Student: How does a minibinder grip a site where exposed hydrophobic side chains lie among charged groups and bare loop backbone? That is the problem posed by diadenosine tetraphosphate hydrolase from Pseudomonadota.

The target sequence is: MTCIFCQIVEGKAPCHKVWEDEHHLAFLSIFPNTDGFTVVIPKKHYPSYAFDMPPQALADLMMATQKVAKKLDKAFPDVSRTGMFFEGFGVDHVHSKLSPMHGTGDLTHWKPIESRQTKFFEQYEGYLSSHDHERADDAKLAALAARIREA

The 72-residue starting binder is: SKQEAETRKKKGQMATLLEDIKELVAKARQGKLKPQEAFQLKMLSAMFVSLAQQVYGLSEKAAKQYLKDLTQ

Tutor: It has to cover the greasy patches while finding partners for the polar groups it buries, here using two helices. All structures are predicted, and the binding outcomes are computed from them rather than measured. Each mutant is compared with the incumbent, the best design so far.

Student: What's the binding outcome of T16Y/L24E/M47S?

Tutor: A large predicted reduction. Binder Met47, on helix 2, covers target Ile4, Pro14 and Ile30, whereas serine only grazes Pro14. On helix 1, Tyr16 rests against target Lys12, and Glu24 puts a charge against target Met1 where leucine was. Lost hydrophobic cover is a plausible cause, though the edits cannot be separated.

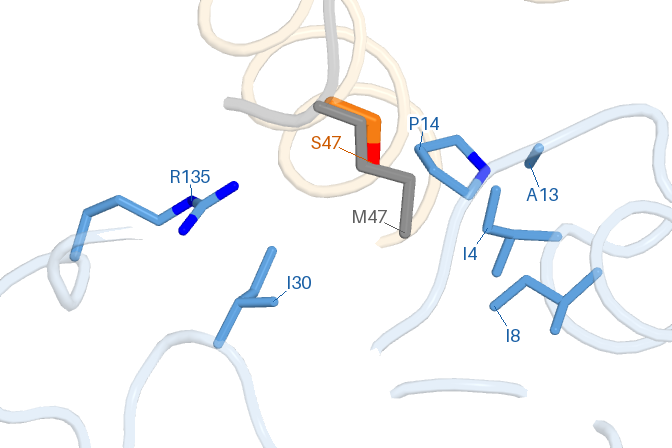
M47S near target Ile4, Pro14 and Ile30, with the old side chain gray, the new one orange and target residues blue. Each close-up shows one of several predicted models, with close polar atoms joined by dashes; the text counts only contacts that most of the models share.

Student: Does K9Y undermine or build on what the incumbent does?

Tutor: It keeps pace in the prediction and is not adopted. Lys9, on binder helix 1, skims target Gly11, and tyrosine hydrogen-bonds to that residue's backbone. An added hydrogen bond need not pay, perhaps because it replaces one with water.

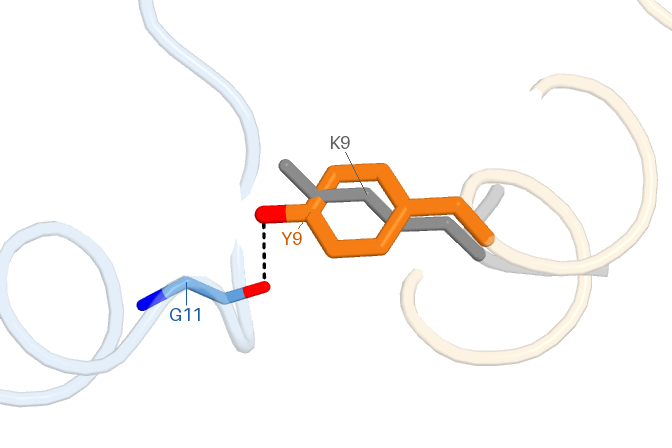
K9Y beside target Gly11.

Student: Suppose A46S is introduced. What happens to binding?

Tutor: It is predicted to improve, making this mutant the incumbent. Ala46, on binder helix 2, lies against target Phe31 and Arg135. Serine stays small but offers Arg135 a hydroxyl, and the resulting hydrogen bond probably explains the gain.

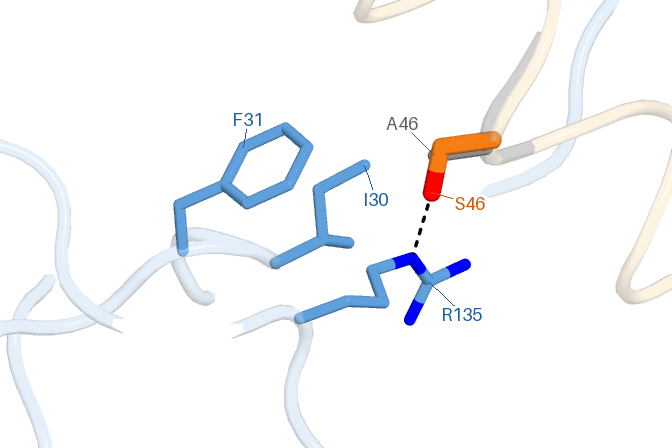
A46S with target Ile30, Phe31 and Arg135.

Student: Rate L24I/K42T: helps, hurts, or neutral?

Tutor: It hurts badly, by prediction. Binder Ile24 loses leucine's contact with target Met1, as does binder Gln40. On helix 2, Thr42 still meets target Phe31 but cannot form lysine's salt bridge to target Asp132. Either edit could be responsible, and both bring β-branched side chains, which tend to suit helices less well.

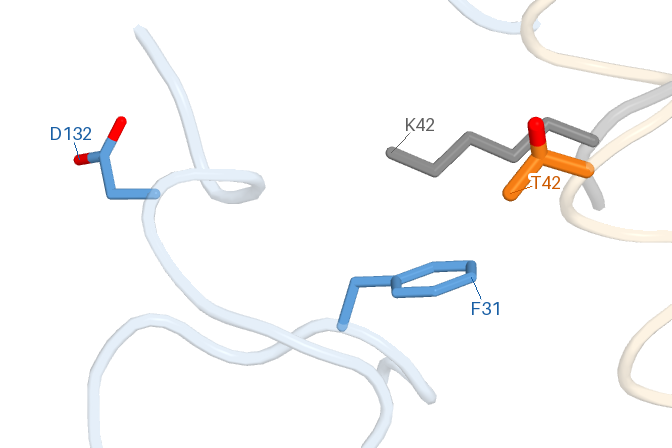
K42T with target Phe31 and Asp132.

Student: Gain, loss or no change from E37N/S50V/L51A?

Tutor: A large computed loss, with no reliable placement of the binder to read new contacts from. In the incumbent's helix 2, Ser50 hydrogen-bonds to target Asp138, Leu51 leans on target Pro14, and Glu37 has no stable partner. Removing the hydroxyl and shrinking the leucine may both cost something.

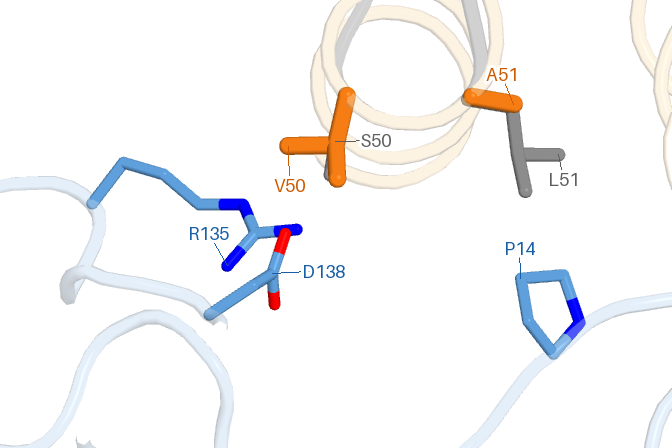
S50V and L51A near target Pro14, Arg135 and Asp138.

Student: Does L17W/D20L weaken or strengthen binding?

Tutor: It greatly weakens predicted binding, and the bound arrangement becomes uncertain. On the incumbent's helix 1, Leu17 brushes target Ile4, Ala13 and Pro14, while Asp20 hydrogen-bonds to target Gln7. Tryptophan may be too bulky there, and a leucine side chain cannot make that bond.

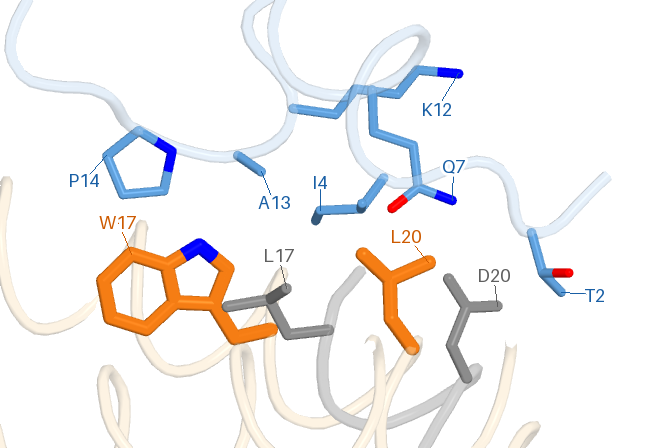
L17W and D20L near target Ile4, Gln7, Ala13 and Pro14.

Student: What comes of G31R/P35H?

Tutor: A predicted improvement, so both edits join Ser46 in the incumbent. Binder position 31, in a loop, has no lasting target contact before or after. His35, early in helix 2, just reaches target Phe89, where proline had no steady contact. So faint a touch hardly explains the gain.

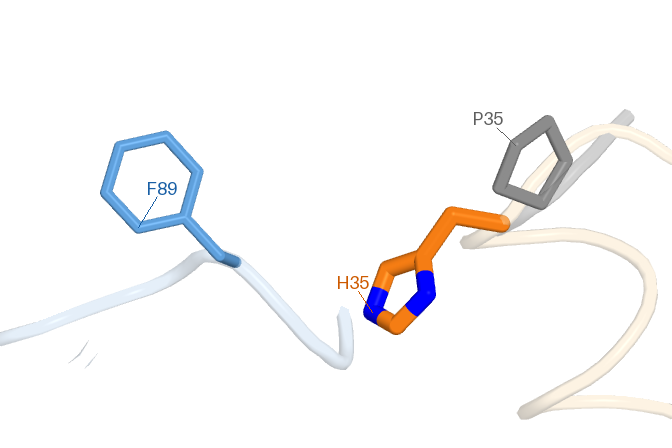
P35H beside target Phe89.

Student: Does S46A/S50D build on the incumbent or undermine it?

Tutor: It undermines predicted binding. Binder Ala46 rests on target Phe31 but gives up the hydrogen bond to Arg135, undoing an earlier gain. Binder Asp50 loses serine's bond to target Asp138, and the two carboxylates probably repel.

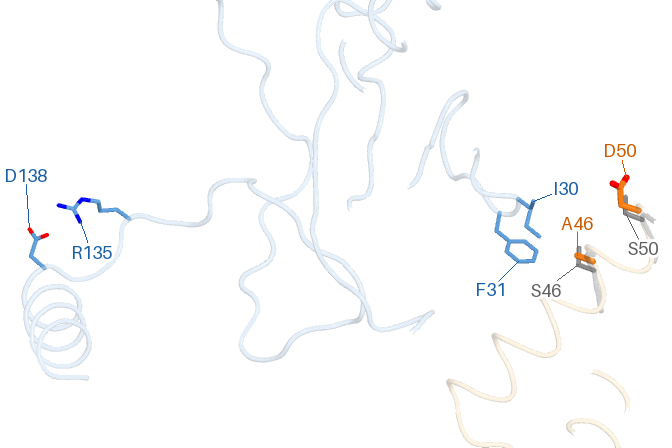
S46A/S50D with target Phe31, Arg135 and Asp138.

Student: Suppose those positions take S46D/S50H instead?

Tutor: Binding is expected to weaken sharply. Binder Asp46 forms a salt bridge with target Arg135 and touches Phe31, while binder His50 lies against target Arg135 and Asp138 without serine's hydrogen bond. The new contacts look attractive, but crowding or the cost of stripping water from charges may outweigh them.

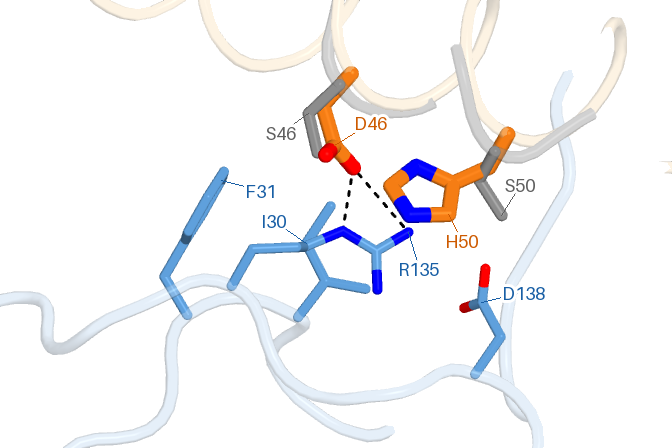
S46D/S50H with target Phe31, Arg135 and Asp138.

Student: How would you rate L17V/D20S/K27I?

Tutor: It helps predicted binding, and all three helix 1 edits are carried forward. Val17 settles against target Ala13, which leucine only brushed, and Ser20 keeps the bond to target Gln7 without aspartate's charge. Position 27 still has no steady partner. Meanwhile binder Gln40 shifts from target Met1 and Thr2 to Ile4, hydrogen-bonding to its backbone. Smaller side chains may let the binder seat differently, but no single edit earns the credit.

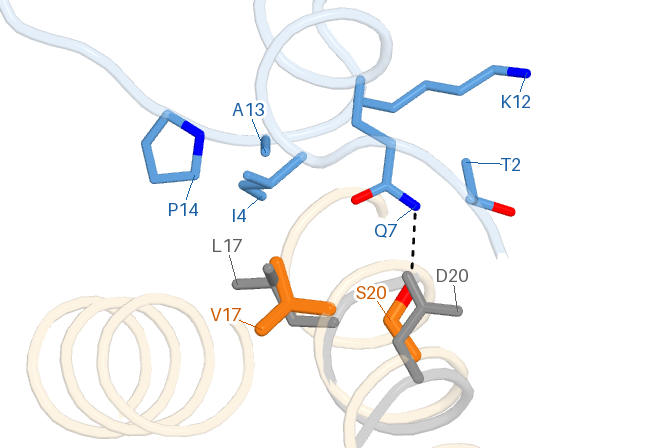
L17V and D20S near target Ile4, Gln7 and Ala13.

Student: Is K42M/L44Q a gain, a loss or no change?

Tutor: A large predicted loss, leaving no trustworthy model of the complex. In the incumbent's helix 2, Lys42 lies along target Phe31 and Leu44 covers target Ile4. A polar amide may suit Ile4 poorly, though losing lysine's charge could also matter.

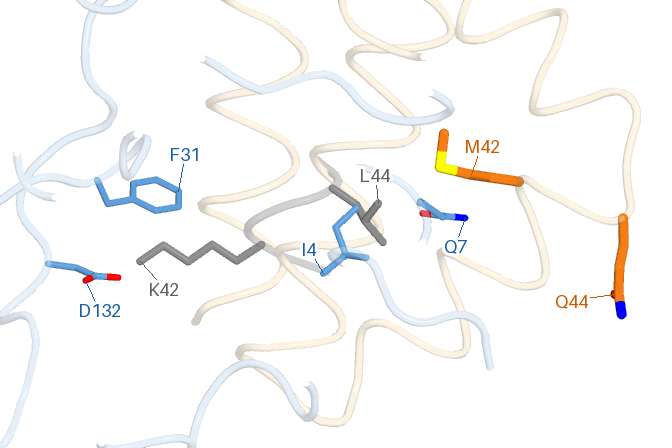
K42M/L44Q laid onto the earlier design's pose, near target Ile4, Gln7, Phe31 and Asp132.

Student: Does Q36W/F39L strengthen or weaken binding?

Tutor: It weakens modelled binding severely. On binder helix 2, Gln36 lightly touches target Ser48 and the loop from Gly88 to Asp92, whereas tryptophan grazes only Phe89. Binder Phe39 covers target Gly90 and Val91, but leucine scarcely reaches Gly90. Glycine leaves backbone exposed, which may favor a flat ring, although either edit could be to blame.

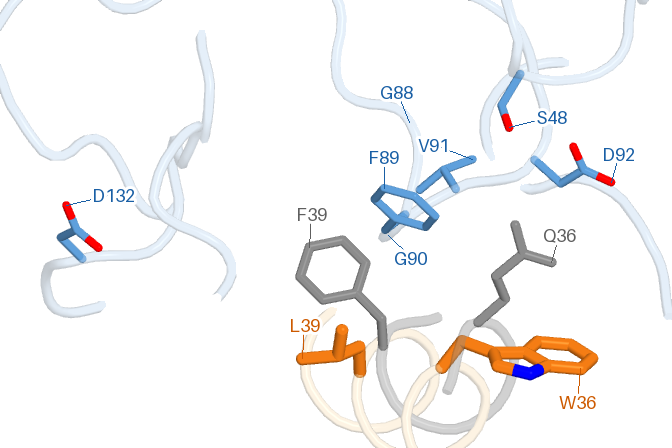
Q36W/F39L near target Phe89, Gly90 and Val91.

Student: What's the outcome of H35Q?

Tutor: A reduction in predicted binding. The incumbent's His35 now sits against target Phe89, and glutamine makes only glancing contact. A restored salt bridge from binder Lys42 to target Asp132 does not make up the difference, which suggests that contact between the rings is useful.

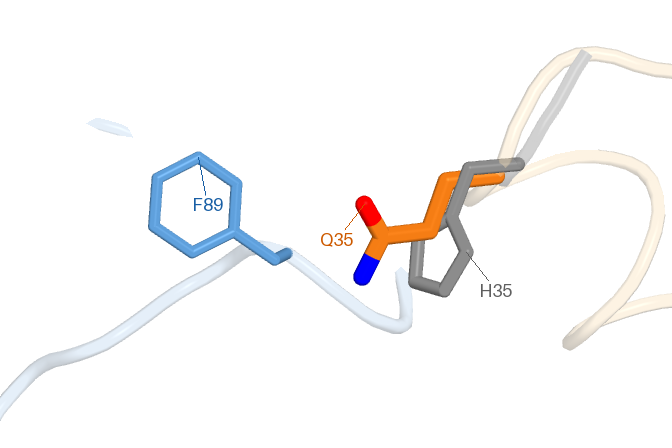
H35Q beside target Phe89.

Student: Does Q40N undermine the incumbent or add to it?

Tutor: It undermines it, according to the prediction. Asparagine keeps the amide at this helix 2 position but is one methylene shorter. It loses the hydrogen bond to the backbone of target Ile4 and merely skims that residue, so reach appears to matter.

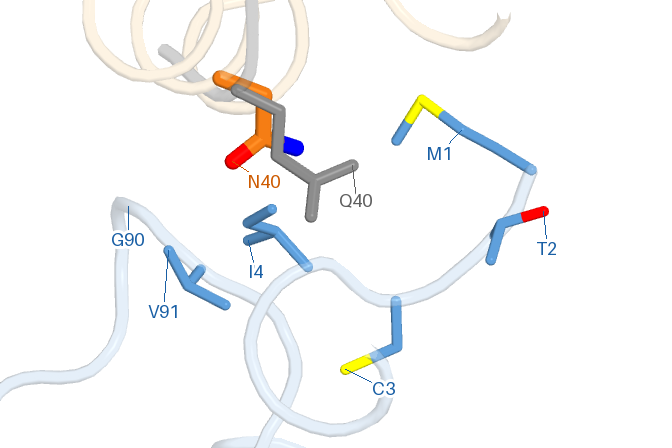
Q40N near target Met1, Ile4, Gly90 and Val91.

Student: Suppose the binder takes Q36S/M47A. What happens?

Tutor: Predicted binding falls steeply. Binder Ser36 keeps faint contacts with only target Phe89 and Gly90. Binder Ala47 still meets target Pro14 but no longer spans to Ile4. Both mutants that shorten Met47 fare badly, hinting that its length matters, though neither isolates it.

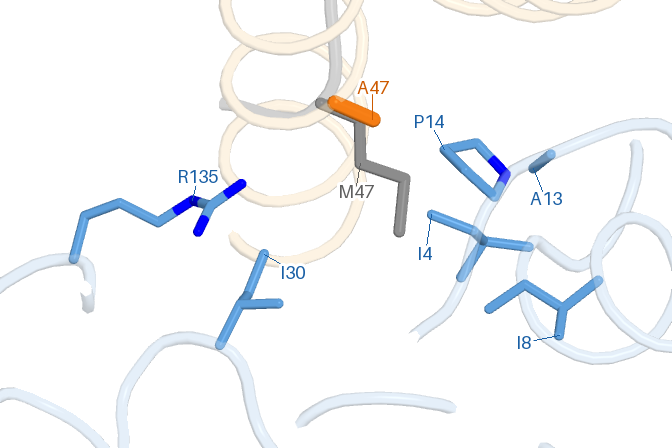
M47A near target Ile4, Pro14 and Ile30.

Student: Rate Q40M/L51I: helpful, harmful, or neutral?

Tutor: Very harmful to computed binding. Binder Met40 still contacts target Ile4 but lacks glutamine's backbone hydrogen bond, while Ile51, like leucine, touches target Pro14. Binder Glu37 and Phe39 also lose target Met1 and Val91, respectively. Together with Q40N, this points to a need for a well-placed amide, though L51I may contribute.

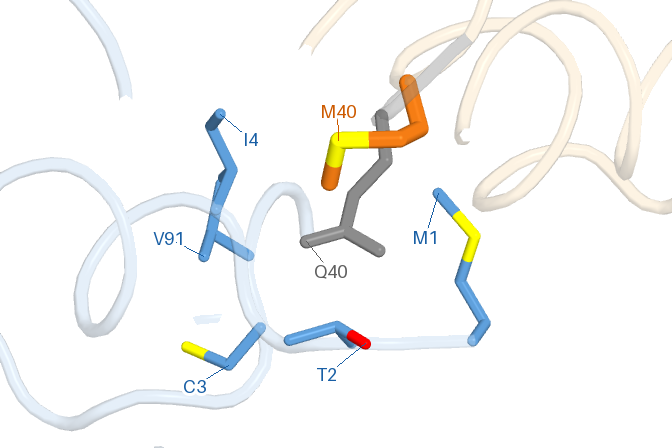
Q40M near target Met1, Ile4 and Val91.

Student: Which design comes out best overall?

Tutor: The one carrying L17V/D20S/K27I/G31R/P35H/A46S. It is predicted to bind far better than the start, with a confidently modelled interface.

Its sequence is: SKQEAETRKKKGQMATVLESIKELVAIARQRKLKHQEAFQLKMLSSMFVSLAQQVYGLSEKAAKQYLKDLTQ

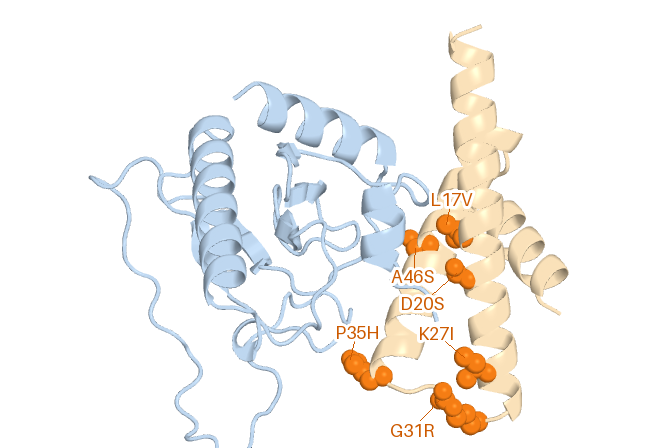
The final complex, with the target pale blue, the binder pale orange and side chains that differ from the start as orange spheres.

Student: So what does this target want from a binder?

Tutor: The predictions favor hydrophobic cover from helix 2: Leu44, Met47 and Leu51 over target Ile4 and Pro14, Phe39 over target Gly90 and Val91, and the His35 ring against target Phe89. Binder Lys42 lays its long side chain on target Phe31.

They also favor neutral hydrogen-bonding groups of suitable length: binder Gln40 to the backbone of target Ile4, and serines at binder positions 20, 46 and 50 facing target Gln7, Arg135 and Asp138. Helix 1 adds a compact Val17 against target Ala13, and Gln13, never varied, bonds to the backbone of target Gly11.

The evidence is cleanest at binder positions 35, 40 and 46, where single edits test it. The combined edits argue, less directly, against shrinking the hydrophobic side chains or making them polar, and against replacing the serines at 46 and 50 with bulky or acidic groups, even for a salt bridge.